The target is the head-tail joining protein from Methylobacteriaceae.

Target sequence: MIDFAALALGPGIAAFGRPVTVTPIGGRPPIPPFSATGVWTSRVTEVVVGPDETMNSRVITLGIALASWPASPRQGWAVRVPAAGSLVDEGSFWIDHIDLDGQGGATLTLKNQQQGT

Starting nanobody, numbered sequentially along the chain: QLQLQESGPGLVKPSETLSLTCTVSGGSVSGSFVSWGWIRQPPGKGLEWIGHIFQSGLTYYNPSLENRVTISVDTSKNQFSLKLSSVTAADTAVYYCARYDYGISPSGNTDKEYRGQGTLVTVSS

Predicted structure:
Amino acid sequence: MIDFAALALGPGIAAFGRPVTVTPIGGRPPIPPFSATGVWTSRVTEVVVGPDETMNSRVITLGIALASWPASPRQGWAVRVPAAGSLVDEGSFWIDHIDLDGQGGATLTLKNQQQGT
Amino acid sequence: QLQLQESGPGLVKPSETLSLTCTVSGGSVSGSFVSWGWIRQPPGKGLEWIGHIFQSGLTYYNPSLENRVTISVDTSKNQFSLKLSSVTAADTAVYYCARYDYGISPSGNTDKEYRGQGTLVTVSS
């Protein structure tokens, strides 16, 4: 079984990843905004909100290789996903949650920046 | 044990370029989640942060100096350097090199600074 996450996080991220701009918050001294790439995923999931009642929720994640970042990602950092080639501008997000995989990668759960205000 | 040692000329003429090197021992300049920077203290004044560089080449400079500052890394010599162009008497200061650790904690509470002993640079005719 090929581990597509491991493949995508190494040289595959450099070749096939979605370009983003990361704007860190905090850090002493400050970390400037930096370019990165990652496996961008946007999917809809059903959430049960009551008896016989569901609603759709969009889950947005970015898979990254930690070694390529100047520091470990932190909650609240901004992520801008601009247009790239034929890919449309997806907008701006903030890092809501970080799941480390223990193999040098992480999955960042992103929220729309307008919701974070 | 990590050690940072500044070296370079102690006297620089006005309008010339101030050039300093920091030699790192007990660690590598190529480490992840660290940056390498410079701080200065003019006589009788507080510390002024100059800027830093990550192993990727990513840099950030104090906006008041950014037009005159270049920080670079030489991995073959385990060194990083400062060049400050077009110096004046106002650039006379004790210059320190520094290592900044951005710890793995999301809170940033493990961030640390390691500073060299400093070297005086005088800008004078």

None of these binders has been made or tested, so every structure and every effect on binding is a prediction.

## Mutant 1: Y102L

Binder Y102, in CDR3, lies against target G27, R28, I31 and A71 and forms a hydrogen bond with the backbone of target P29. With leucine in its place, the mutant scores far below the starting design, so tyrosine stays.

L102 touches target P29 and A71 and makes a backbone hydrogen bond with target S72, while binder W49 picks up target P30. However, the bond to P29 and the contacts with G27, R28 and I31 are gone. A branched aliphatic side chain is probably a poor substitute for a flat ring against this target loop.

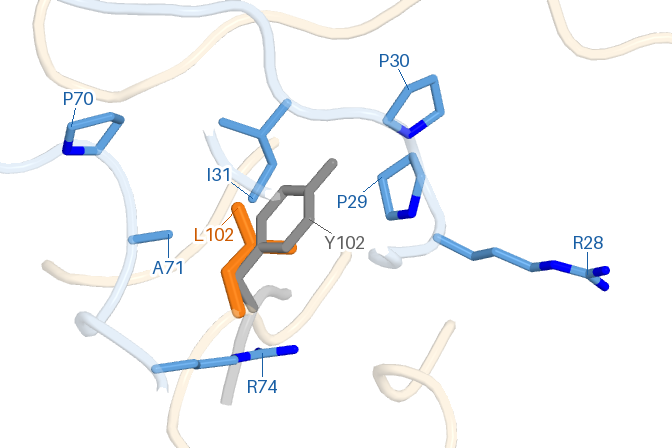
Y102L near target P29, I31 and A71, with the old side chain in gray, the new one in orange and target residues in blue. The close-ups each come from a single predicted structure, whose polar contacts are dashed; the description keeps to bonds found in a majority of the models.

## Mutant 2: L58F

In CDR2, binder L58 rests on a hydrophobic patch formed by target P32, F34 and P70. Phenylalanine keeps the position nonpolar and adds a ring. The mutant ranks much lower than the starting design and is dropped.

The complex cannot be modelled reliably, so its contacts are unknown. One possibility is that the larger, stiffer side chain does not fit where leucine does.

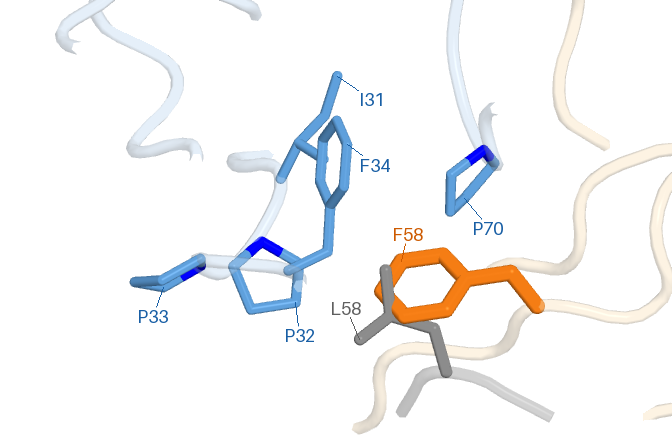
L58F beside target P32, F34 and P70.

## Mutant 3: F54Y and P106S

F54Y adds a hydroxyl to a CDR2 ring that sits against target I31 and P70. P106S replaces a CDR3 proline that only grazes target R74. Together they are expected to hurt binding greatly, and neither is kept.

No dependable binding geometry emerges. Burying a hydroxyl among nonpolar residues could be costly, as could loosening CDR3 by removing a proline, but the two effects cannot be separated.

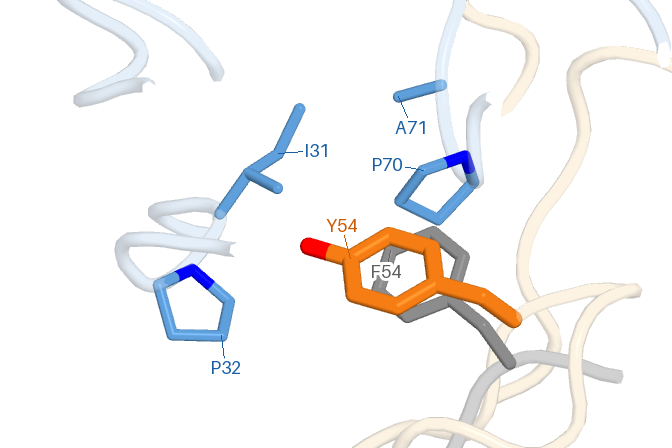
F54Y beside target I31, P32, P70 and A71.

## Mutant 4: Y100E

Binder Y100, in CDR3, leans on target P29, and this substitution exchanges its ring for a negatively charged side chain. The result scores far below the starting design, which remains the best design so far.

The mutant's placement on the target is uncertain. Aromatic rings pair well with proline, and glutamate probably gives up that packing while bringing a charge that prefers water.

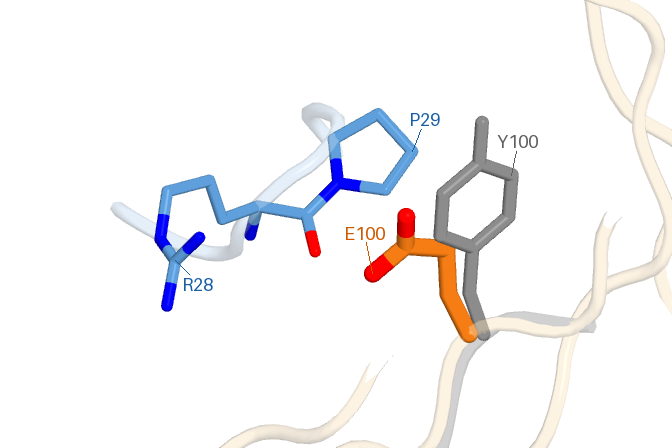
Y100E overlaid on the earlier design's pose, with target R28 and P29.

## Mutant 5: H52Y and Y102M

Binder H52, in CDR2, touches target P29 and hydrogen bonds to the backbone of target P30. Here it becomes tyrosine, while binder Y102, which lies along the same target loop and against A71, becomes methionine. The pair ranks far lower than the starting design and is discarded.

There is no trustworthy model of the new interface. Both original side chains form hydrogen bonds with the loop's backbone, so disturbing either could account for the loss.

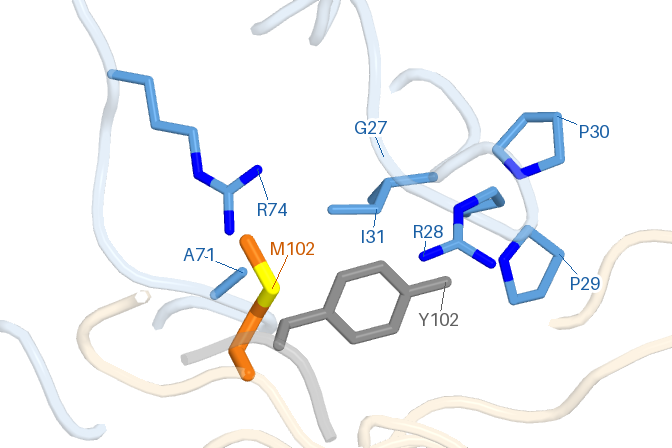
Y102M overlaid on the earlier design's pose, with target G27 to I31, A71 and R74.

## Mutant 6: F33M and Q55M

Methionine replaces both binder F33, which meets target A71 and S72 from CDR1, and binder Q55, a CDR2 residue with no lasting target contact. The mutant scores about level with the starting design, which is retained.

M33 keeps the old contacts and reaches L66 in a target helix, while M55 still has no steady partner. Binder I104 gains target L100, and binder Y102 trades its hydrogen bond to target P29 for backbone bonding with target S72. These rearrangements seem to add little overall.

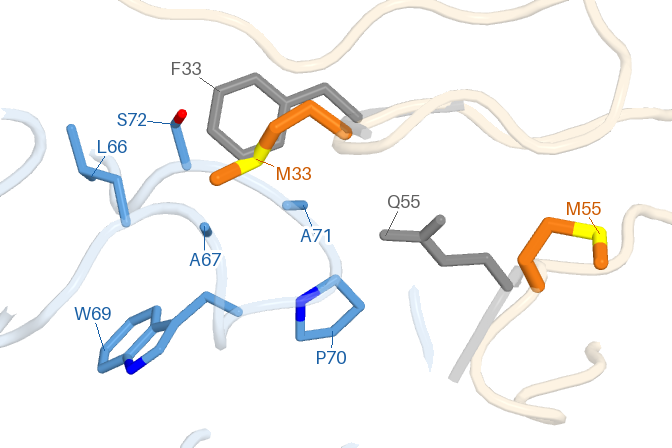
F33M and Q55M, with target L66, P70, A71 and S72.

## Mutant 7: F33M and Y102H

F33M again alters the residue facing target A71 and S72. Alongside it, Y102H puts a smaller ring where tyrosine meets target G27, R28, P29, I31 and A71. This mutant scores above the starting design and becomes the best design so far, carrying both substitutions forward.

M33 lies against target L66, P70, A71 and S72. H102 retains target I31 and A71, and its backbone bonds to that of target S72. Binder W49, I104 and N109 also gain contacts with target P30, L100 and R74, respectively. Leucine at 102 makes the S72 bond too, so that bond alone cannot explain the gain. A compact ring that still reaches I31 may matter, although this mutant does not isolate either substitution.

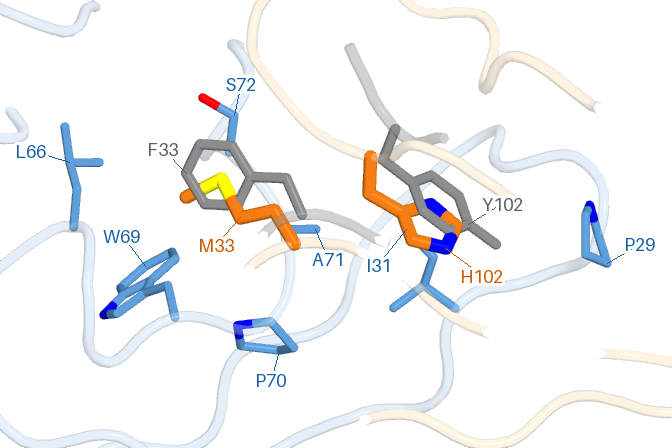
Y102H and F33M among target I31, L66, P70, A71 and S72.

## Mutant 8: F54L

Binder F54 covers target I31 and P70, and leucine offers a smaller hydrophobic replacement. The mutant ranks lower than the best design so far, so F54 stays.

L54 touches target P32 and P70 but no longer I31. Binder H102 gains target P29, whereas binder L58 loses target P70 and binder N109 loses target R74. The phenyl ring appears better at spanning the two target loops and supporting its neighbors.

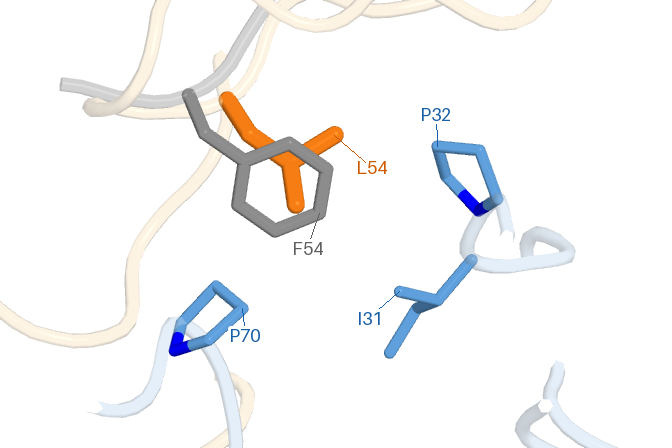
F54L beside target I31, P32 and P70.

## Mutant 9: Y100G

Glycine removes the entire side chain that binder Y100 presents to target P29. This is expected to hurt binding severely, and the substitution is not adopted.

The prediction settles on no reliable arrangement. Glycine may make CDR3 too flexible, but since glutamate also fares badly, loss of the ring against P29 is the simpler inference.

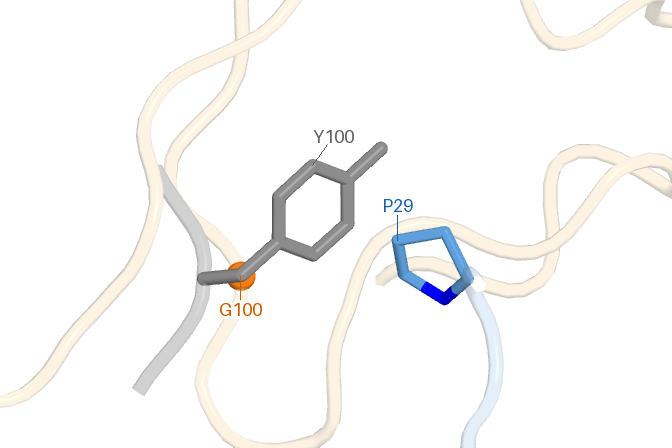
Y100G overlaid on the earlier design's pose, with target P29.

## Mutant 10: M33F and F54L

Binder M33, which contacts target L66 and P70 through S72, returns to phenylalanine, while binder F54, against target I31 and P70, becomes leucine. The combination scores far below the best design so far and is set aside.

Its contacts cannot be assigned with confidence. F54L is already unfavorable alone, and the steeper drop suggests that M33F adds a cost, at least in its company.

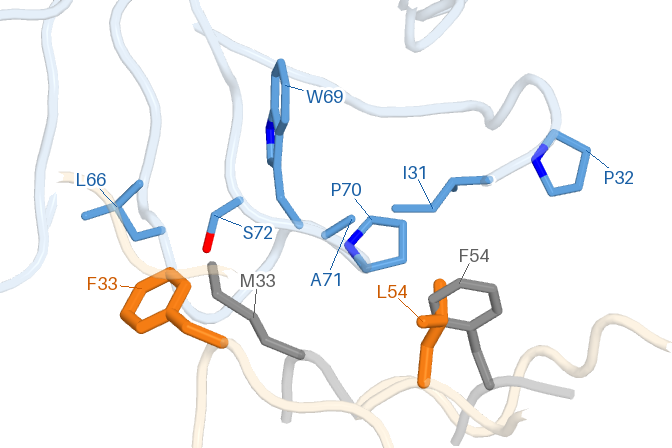
M33F and F54L, with target I31, P32, L66 and W69 to S72.

## Mutant 11: M33F

Now M33F is made alone, changing only the side chain facing target L66, P70, A71 and S72. The ranking is essentially unchanged, and M33 is kept.

F33 preserves all these contacts and adds target W69, so either hydrophobic residue seems to serve while binder F54 is present. This mutant differs from the starting design only by Y102H, which points to histidine as the main source of the gain in mutant 7.

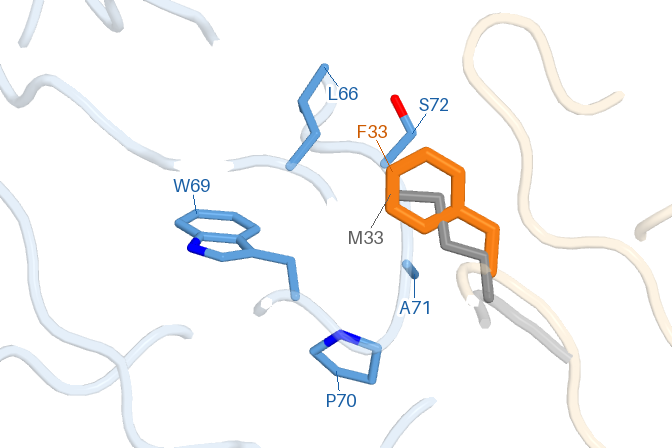
M33F beside target L66 and W69 to S72.

## Mutant 12: Y60W

Binder Y60, in CDR2, rests against target P30 and P32, and tryptophan enlarges its ring system. The mutant ranks higher than the best design so far and takes its place, adding Y60W to F33M and Y102H.

W60 holds both prolines and extends to target P29. Binder W49 and D111 also come to rest against target R28. The broad indole face probably suits this proline-rich loop because it covers more of the exposed nonpolar rings.

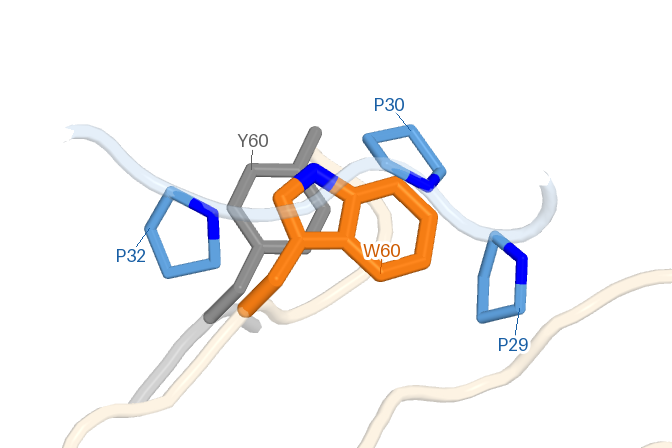
Y60W beside target P29, P30 and P32.

## Mutant 13: W60E

Glutamate next replaces the binder tryptophan that spans target P29, P30 and P32. The mutant scores far below the best design so far, and W60 remains.

E60 finds no stable contact, and the nanobody shifts on the target. Binder W49 loses target R28, binder D111 loses a hydrogen bond to the R28 backbone, and binder I104 leaves target L100. An aromatic face at position 60 therefore seems to help anchor the whole interface.

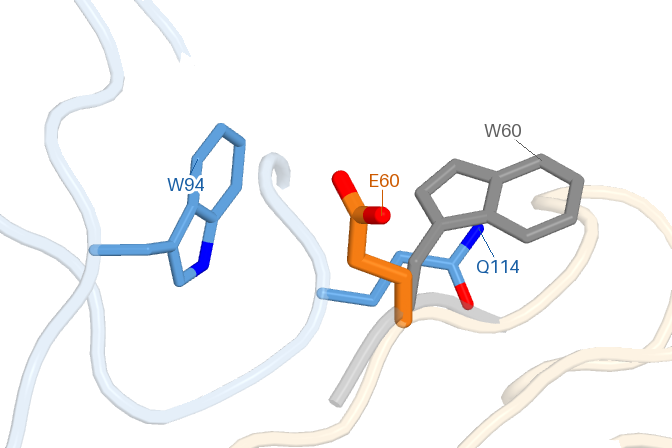
W60E, with the earlier binder overlaid on the mutant's pose and target W94 and Q114 drawn.

## Mutant 14: L58V and Y100R

L58V shortens the binder side chain touching target P32 and P70, and Y100R puts arginine in place of the ring on target P29. The pair is expected to hurt binding and is not carried forward.

V58 reaches only P32. R100 still lies on P29 and hydrogen bonds to the backbone of target R28. Binder F54 gains target P32 and binder I104 bonds to target S72, but binder W49 loses target R28 and P30, and binder D111 loses its bond to the R28 backbone. Arginine's long chain may partly replace the ring, which would explain a milder drop than with glutamate or glycine. Neither substitution can be blamed individually.

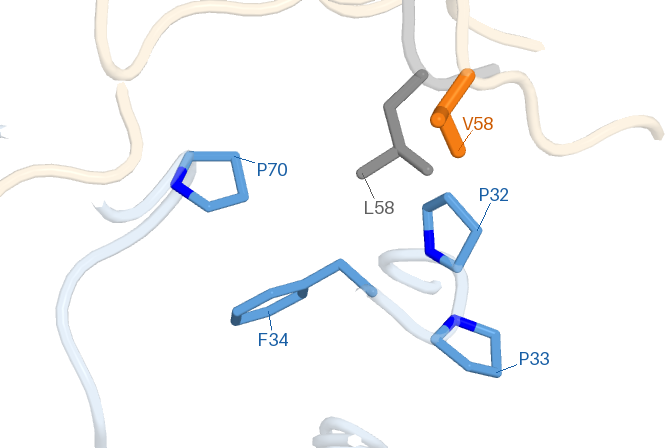
L58V beside target P32, P33, F34 and P70.

## Mutant 15: W60Y and H102Y

Both positions revert to tyrosine: binder W60, on target P29, P30 and P32, and binder H102, on target I31 and A71. The mutant ranks much lower than the best design so far, so neither reversion is kept.

Y60 no longer reaches P29. Binder M33 loses target P70, binder W49 loses target R28, and binder D111 loses its bond to the R28 backbone. Y102 matches the contacts of histidine, including the backbone bond to target S72, so contacts do not explain the apparent preference for histidine. The drop is consistent with undoing both earlier gains.

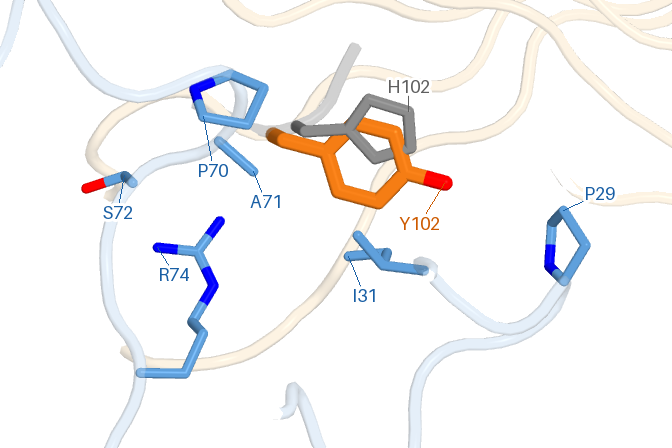
H102Y among target P29, I31, A71 and S72.

## What the predictions favor

The best design overall is mutant 12, which carries F33M, Y60W and Y102H. It scores far above the starting design, and its interface is modelled with confidence.

Final sequence: QLQLQESGPGLVKPSETLSLTCTVSGGSVSGSMVSWGWIRQPPGKGLEWIGHIFQSGLTWYNPSLENRVTISVDTSKNQFSLKLSSVTAADTAVYYCARYDHGISPSGNTDKEYRGQGTLVTVSS

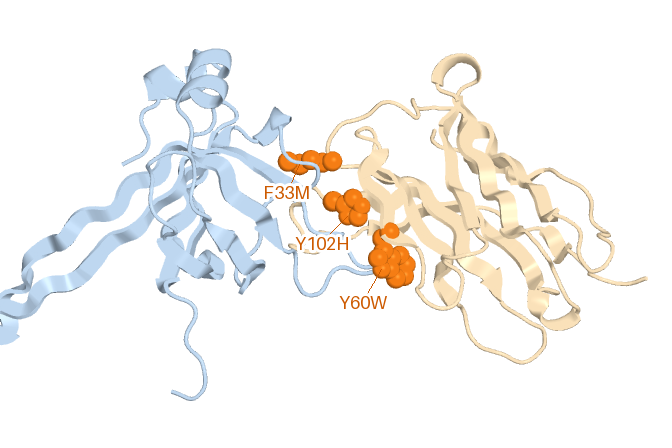
The final complex, with the target in pale blue, the binder in pale orange and side chains that differ from the start as orange spheres.

The predictions favor a binder that lays rings against the target's proline-rich loop from R28 to P32 and bridges to target P70 through S72. On the binder, tryptophan at 60 and histidine at 102 are the best-supported gains. Tyrosine at 100 covers target P29, phenylalanine at 54 spans target I31 and P70, and leucine at 58 spans target P32 and P70. Position 33 accepts methionine or phenylalanine as long as F54 is present. Binder W49 and H52 also contact the proline-rich loop, and binder D111 forms a salt bridge with target R74, although none of these is varied alone.

The predictions disfavor glutamate at binder position 60 or 100, glycine at 100, and leucine in place of the rings at 54 and 102. They also disfavor phenylalanine at 58, so extra aromatic surface is expected to help only where the target's shape suits it.